A phenylalanine on a helix of the target, a Bacillus phage head-tail adaptor protein, lies against both framework and loop residues of the starting nanobody.

Target sequence: MPSKRPDISGLNKRITFLKQTQGKDSYGAPTMVYKEVTSCWASVESQQLKEFITTYGTELQNIITFLIRSKQRVPITDDMMISFQGQKYKIVEIQPDLKSSMYDLIVAKAVS

Starting nanobody: QVQLQESGGGLVQPGGSLRLSCAASGFTVSKHMMSWVRQAPGEGREWVSSIFSRKGETFYAKSVKGRFTIARDNVKNTLYLLMDSLKSDDTAVYYCAKVTLYPGGSDVSWGQGTQVTVSS

Folding the sequences together gives this model.
Amino acid sequence: MPSKRPDISGLNKRITFLKQTQGKDSYGAPTMVYKEVTSCWASVESQQLKEFITTYGTELQNIITFLIRSKQRVPITDDMMISFQGQKYKIVEIQPDLKSSMYDLIVAKAVS
Amino acid sequence: QVQLQESGGGLVQPGGSLRLSCAASGFTVSKHMMSWVRQAPGEGREWVSSIFSRKGETFYAKSVKGRFTIARDNVKNTLYLLMDSLKSDDTAVYYCAKVTLYPGGSDVSWGQGTQVTVSS
């Protein structure tokens, strides 16, 4: 039998939270580096924004959402970055689940 | 109780400018994604601009980018749309919207709208 369709509650992607800190490049010069803070399972989806965009317009093209459990090993803050499948994302907004305490929705923007 | 009241619309000539205001009560504007959406006669609603809550990052439809500016005043709890270089195609009712995203969808609260008419 084929597997069930993915749904929003299926946290089946791995993401890593990064925080920029002072370090050194390969030549020993001061630079800013990203250090891993924590990793977690996430649902990676743009459907929440797609419902809004489909109703009202299409111009939020760089935005993606990550759904994660609210309980994390360390607090997730909006000064962190997300690494997912080799791409970094800047956190635009963290929205706690207004209906329960189980999930947080992270709105993020891809950076180059 | 959430309330949104738009104002500042009116009749303006092409090339003119207007500032729309949206006075909010029952919630704090800076804690929510806020948007402007417009509806021209006989058309569906068209997204114009959004400002995100914490960092205030702004986004614009291609049709208005470079001409319109979304802004907020957190002291007055008011959202603005500054419109420059207005064209006849900008004629519409403009709505202020409070947007809450959550797993499985979105919740949108709307104002009553303000008419903008760009005509010679």

All structures and rankings here are computed predictions, with nothing measured in the lab. Numbering is sequential along each chain, not by an antibody scheme.

That phenylalanine, target Phe52, meets binder Met33, Trp47, Val99 and Val108, while the framework covers target Tyr56. CDR2, which has its own Phe52, lies across target Val92 and Glu93, and CDR3 reaches target Leu49 and Gln95. Each candidate makes substitutions in the parent, the best binder so far, and is ranked against it.

## Candidate 1

Serine 50 to tyrosine, serine 53 to glycine and tyrosine 102 to phenylalanine leave the ranking about level. Tyr50 gains contact with target Tyr56 and Leu60, but Gly53 keeps only the backbone hydrogen bond to target Glu93. The pose shifts and binder Lys55 loses its hydrogen bonds, so gains and losses may cancel.

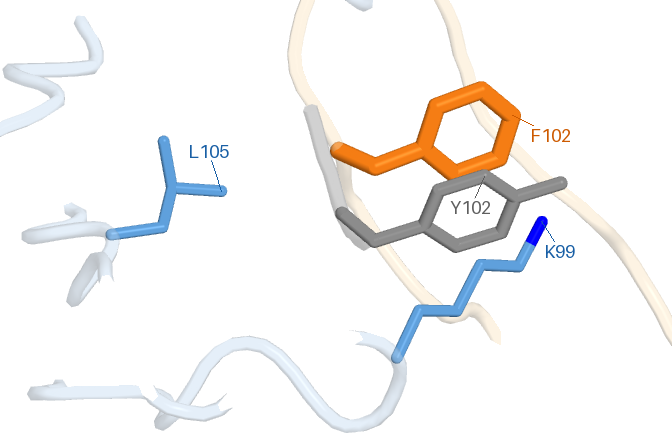
Tyrosine 102 to phenylalanine near target Lys99 and Leu105, with the old side chain gray, the new orange and target residues blue. Here and below, any dashes link polar atoms that lie close in one sampled model; a bond that most other predictions lack is treated as absent in the text.

## Candidate 2

With lysine 55 to glutamate, phenylalanine 59 to arginine and glycine 104 to alanine, the design ranks about the same. Glu55 takes over binder Glu57's salt bridge to target Lys90. Arg59 still lies against target Leu60 and Ile63 and bonds to the Gln61 backbone, but binder Ser53 releases target Glu93.

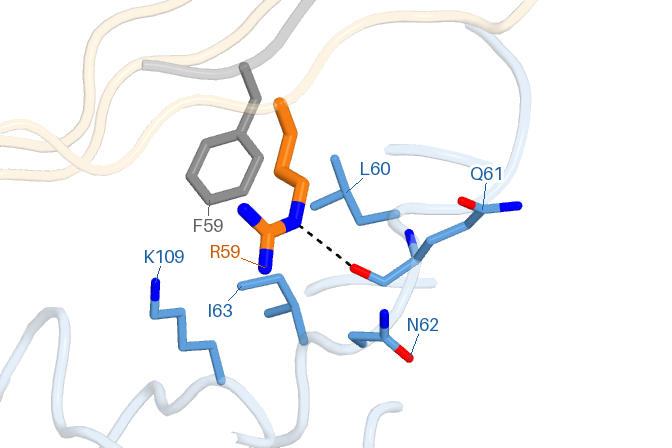
Phenylalanine 59 to arginine, with target Leu60, Gln61 and Ile63.

## Candidate 3

Phenylalanine 52 to tyrosine with tyrosine 102 to arginine ranks lower. The parent's Phe52 rests on target Val92, Glu93 and Val107, whereas its Tyr102 is peripheral. No reliable pose emerges to show which substitution costs more.

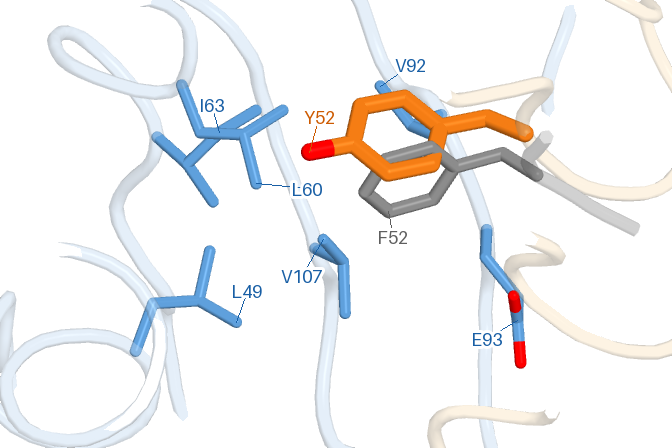
Phenylalanine 52 to tyrosine, with target Val92, Glu93 and Val107.

## Candidate 4

Serine 53 to histidine and glutamate 57 to threonine make little difference to the ranking. His53 preserves the hydrogen bonds to target Glu93. Thr57 trades salt bridges with target Lys90 and Lys109 for contact with Val92, suggesting those bridges are replaceable.

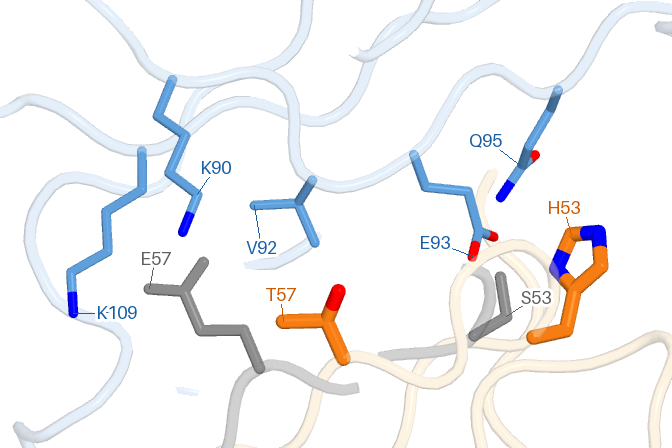
Serine 53 to histidine and glutamate 57 to threonine, with target Lys90, Val92 and Glu93.

## Candidate 5

Serine 53 to tyrosine, lysine 55 to tryptophan and valine 99 to phenylalanine together rank lower. The pose is uncertain, but these rings may crowd the parent's contacts with target Glu93, Asp78 and Phe52, respectively.

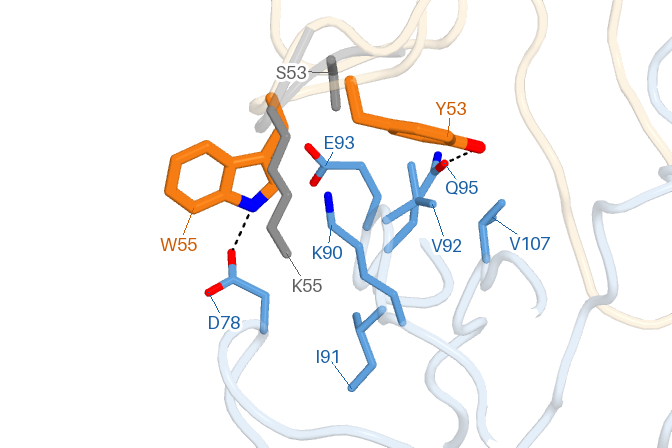
Lysine 55 to tryptophan and serine 53 to tyrosine, with target Asp78 and Glu93.

## Candidate 6

Methionine 33 to tyrosine, phenylalanine 59 to methionine and proline 103 to histidine roughly tie with the parent. Where Pro103 meets only target Leu67, His103 spreads widely, hydrogen bonding to target Ser43 and Thr65. Losses may offset this: position 33 leaves target Phe52, and position 59 leaves target Ile63 and Lys109.

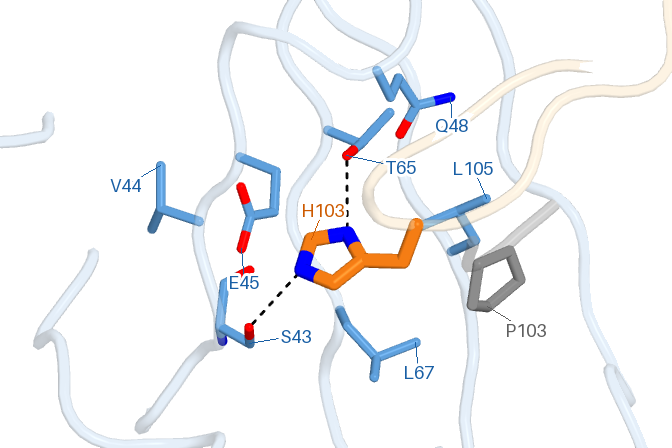
Proline 103 to histidine, with target Ser43, Thr65 and Leu67.

## Candidate 7

Combining phenylalanine 52 to isoleucine, serine 53 to glutamine and serine 106 to isoleucine lowers the rank. Removing the aromatic ring from target Val92 and Val107 may contribute, though there is no dependable pose to confirm it.

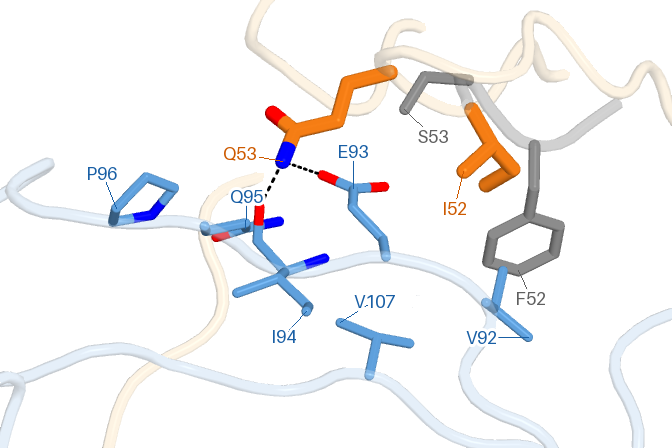
Phenylalanine 52 to isoleucine and serine 53 to glutamine, with target Val92, Glu93 and Val107.

## Candidate 8

After arginine 54 to histidine, glycine 104 to isoleucine and glycine 105 to glutamine, the rank is essentially unchanged. Arg54's salt bridge to target Asp78 disappears, apparently at little cost. Positions 104 and 105 at most graze the target, before and after.

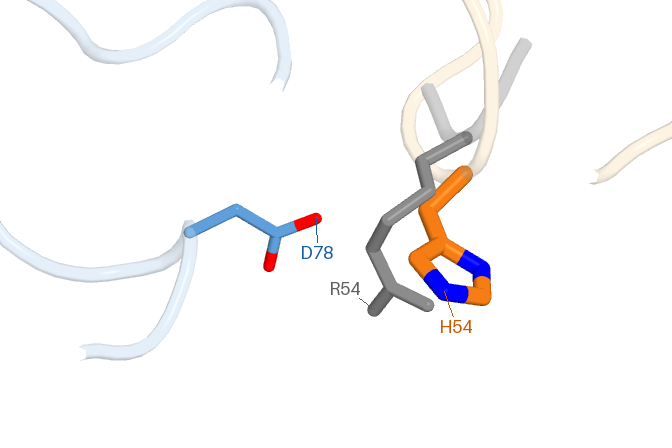
Arginine 54 to histidine, with target Asp78.

## Candidate 9

Serine 35 to tyrosine with tyrosine 102 to proline ranks far lower. The small Ser35 just brushes target Phe52, so a ring may not fit there, and proline could distort CDR3. Without a credible pose, both remain conjectures.

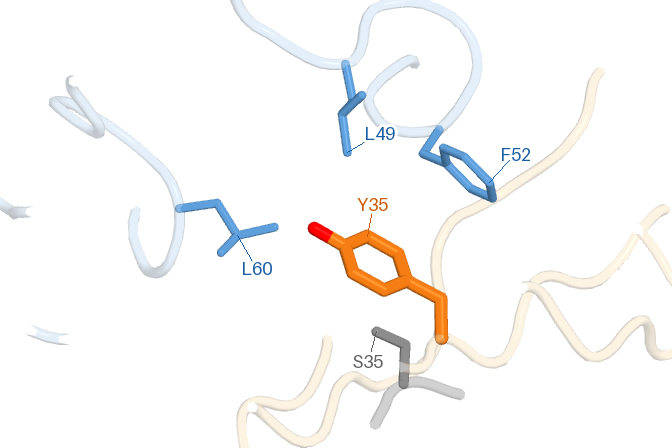
Serine 35 to tyrosine, with target Leu49, Phe52 and Leu60.

## Candidate 10

Methionine 33 to phenylalanine, serine 35 to methionine and leucine 101 to alanine send the design far lower. Its placement is unresolved. Added bulk may obstruct target Phe52, while alanine probably cannot reproduce leucine's packing against target Gln48 and Leu49.

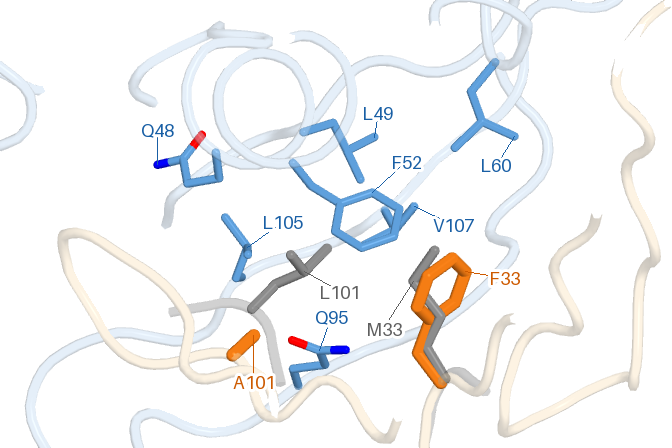
Leucine 101 to alanine and methionine 33 to phenylalanine, laid onto the parent's pose beside target Leu49 and Phe52.

## Candidate 11

Phenylalanine 59 to leucine, threonine 100 to asparagine and glycine 105 to serine rank on a par with the parent. Leu59 keeps target Leu60 and adds Glu59, but loses Ile63 and Lys109. New contacts from binder Tyr102 to target Leu67 and Asp97 may compensate.

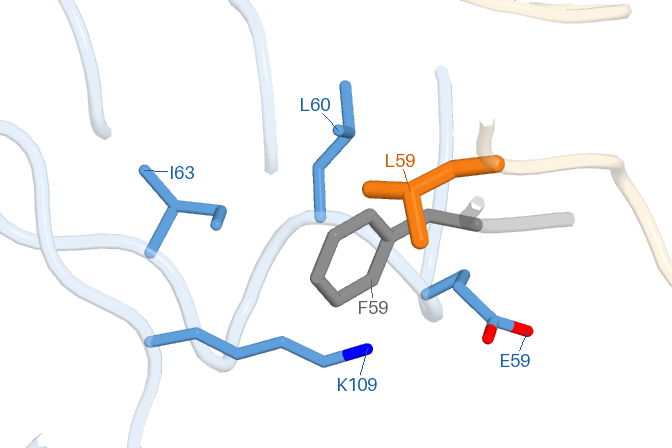
Phenylalanine 59 to leucine, with target Glu59, Leu60 and Ile63.

## Candidate 12

Valine 99 to leucine plus valine 108 to tyrosine ranks lower. Both valines touch target Phe52 in the parent. Larger side chains plausibly leave that ring too little room, although the new arrangement is uncertain.

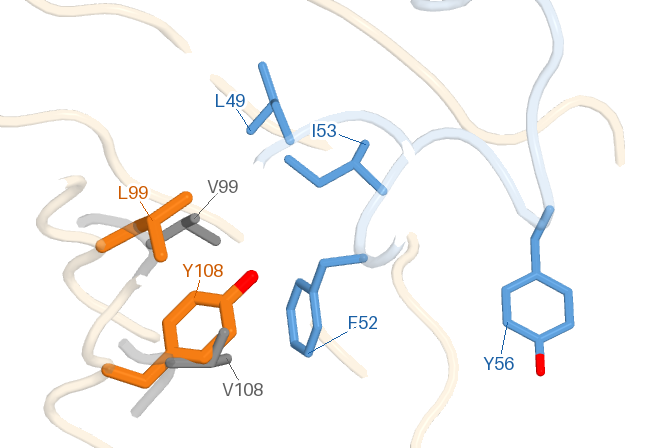
Valine 99 to leucine and valine 108 to tyrosine, with target Phe52 and Tyr56.

## Candidate 13

With glutamate 57 to glutamine and leucine 101 to threonine, the candidate ranks lower. It has no trustworthy pose. Since candidate 4 tolerates losing Glu57's charge, the likelier cause is a short, polar threonine replacing leucine beside hydrophobic target Leu49.

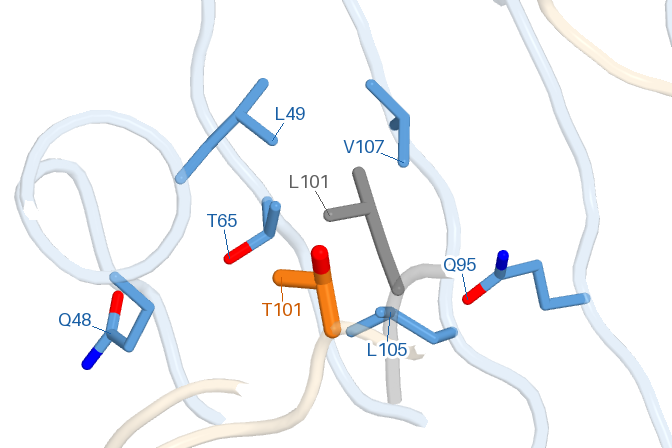
Leucine 101 to threonine, with target Gln48, Leu49 and Gln95.

## Candidate 14

Serine 53 to glycine, arginine 54 to glutamine and glutamate 57 to isoleucine also rank lower. They remove the hydroxyl that bonds to target Glu93 and the charges facing target Asp78, Lys90 and Lys109. Losses tolerated in separate candidates may add up, but the pose is too uncertain to tell.

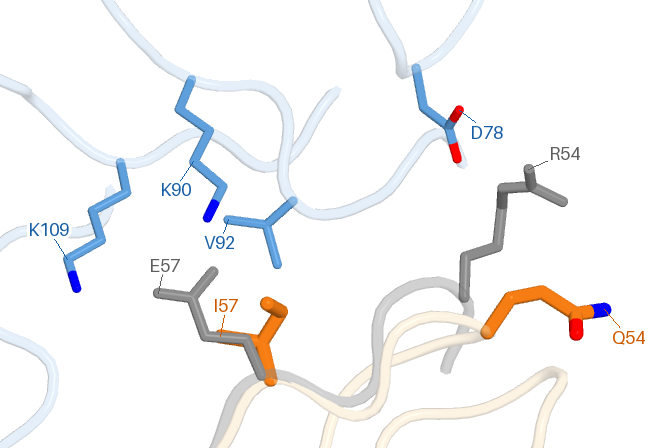
Glutamate 57 to isoleucine and arginine 54 to glutamine, laid onto the parent's pose beside target Asp78, Lys90 and Lys109.

## Candidate 15

Leucine 101 to tyrosine with valine 108 to tyrosine ranks far lower. No clear pose forms. The parent's aliphatic side chains sit against target Leu49 and Phe52, where bulky phenol rings may not fit.

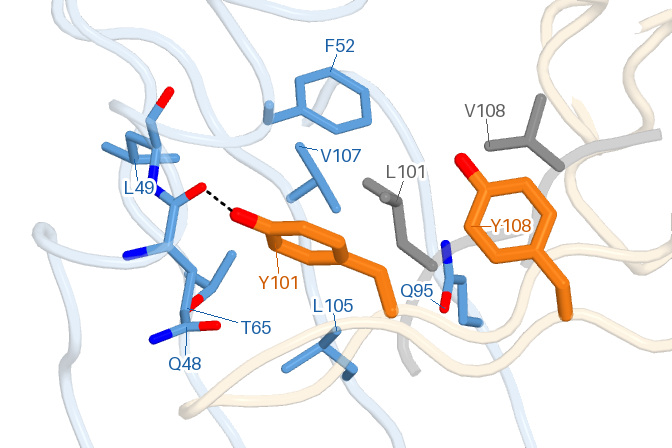
Leucine 101 to tyrosine and valine 108 to tyrosine, with target Leu49 and Phe52.

## Candidate 16

Phenylalanine 52 to tyrosine with serine 53 to glycine ranks far higher and becomes the parent. Tyr52 retains the ring's contacts with target Val92, Glu93 and Val107 and adds a hydrogen bond to Gln95. Gly53 gives up serine's bonds to target Glu93, while binder Val37 reaches target Phe52 and binder Leu101 reaches target Val107.

Both substitutions appear earlier, with other partners, in candidates that bring no gain. Glycine may let the loop settle around the tyrosine, but neither can be credited alone.

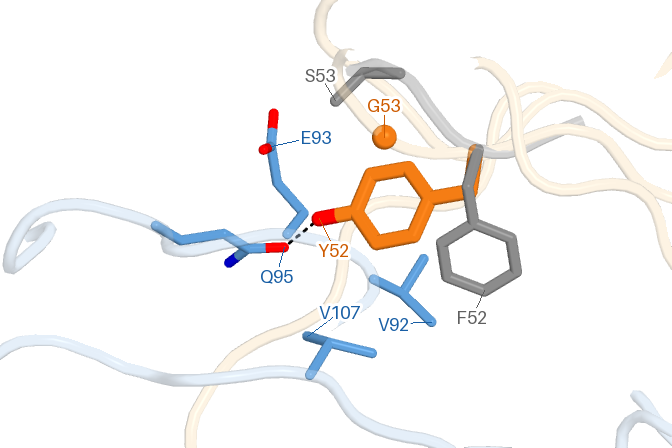
Phenylalanine 52 to tyrosine and serine 53 to glycine, with target Val92, Glu93 and Gln95.

## Candidate 17

Glycine 56 to alanine, glutamate 57 to phenylalanine and leucine 101 to isoleucine rank higher than the new parent and are kept. Phe57 gives up the salt bridges but still lies on target Lys90, Val92 and Lys109, whose hydrocarbon portions can suit a ring. Ile101 holds target Leu49 and Val107, adds Gln48 and preserves its backbone bond to target Gln95. Ala56 makes no consistent contact, and the individual contributions cannot be separated.

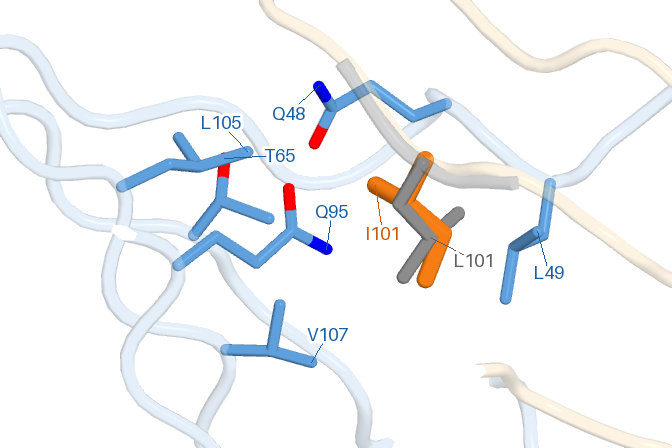
Leucine 101 to isoleucine, with target Gln48, Leu49, Gln95 and Val107.

## What the predictions favor

The best design is candidate 17, carrying Tyr52, Gly53, Ala56, Phe57 and Ile101. It ranks far higher than the start, with moderate confidence in its predicted interface.

Final nanobody: QVQLQESGGGLVQPGGSLRLSCAASGFTVSKHMMSWVRQAPGEGREWVSSIYGRKAFTFYAKSVKGRFTIARDNVKNTLYLLMDSLKSDDTAVYYCAKVTIYPGGSDVSWGQGTQVTVSS

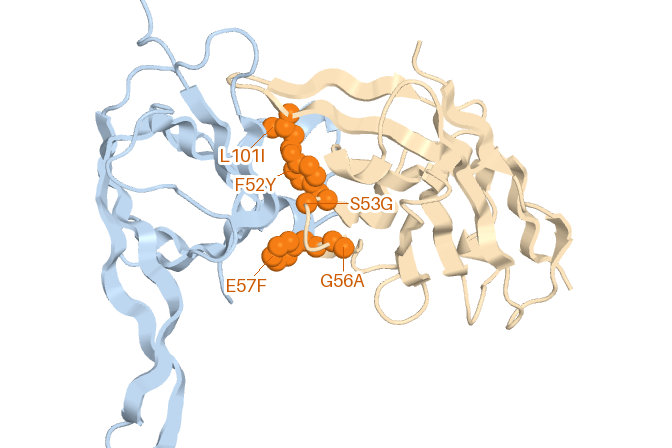
The final complex, with the target pale blue, the binder pale orange and side chains that differ from the start as orange spheres.

The predictions favor cradling target Phe52 among binder Ser35, Val37, Trp47, Val99, Val108 and Trp110. In CDR2 they favor Tyr52 paired with Gly53, setting a ring on target Val92 and Val107 with a hydrogen bond to Gln95. Binder position 57 needs no charge and accommodates phenylalanine, while Phe59 covers target Leu60 and Ile63 but tolerates replacement. Binder position 101 suits leucine or isoleucine, spanning target Leu49 and Val107.

Avoid enlarging binder positions 35, 99 and 108, or placing alanine, threonine or tyrosine at 101. Every such candidate ranks lower, though each carries more than one substitution. The modelled site appears to want compact side chains at those three positions beside its phenylalanine, and a branched hydrophobic one at 101.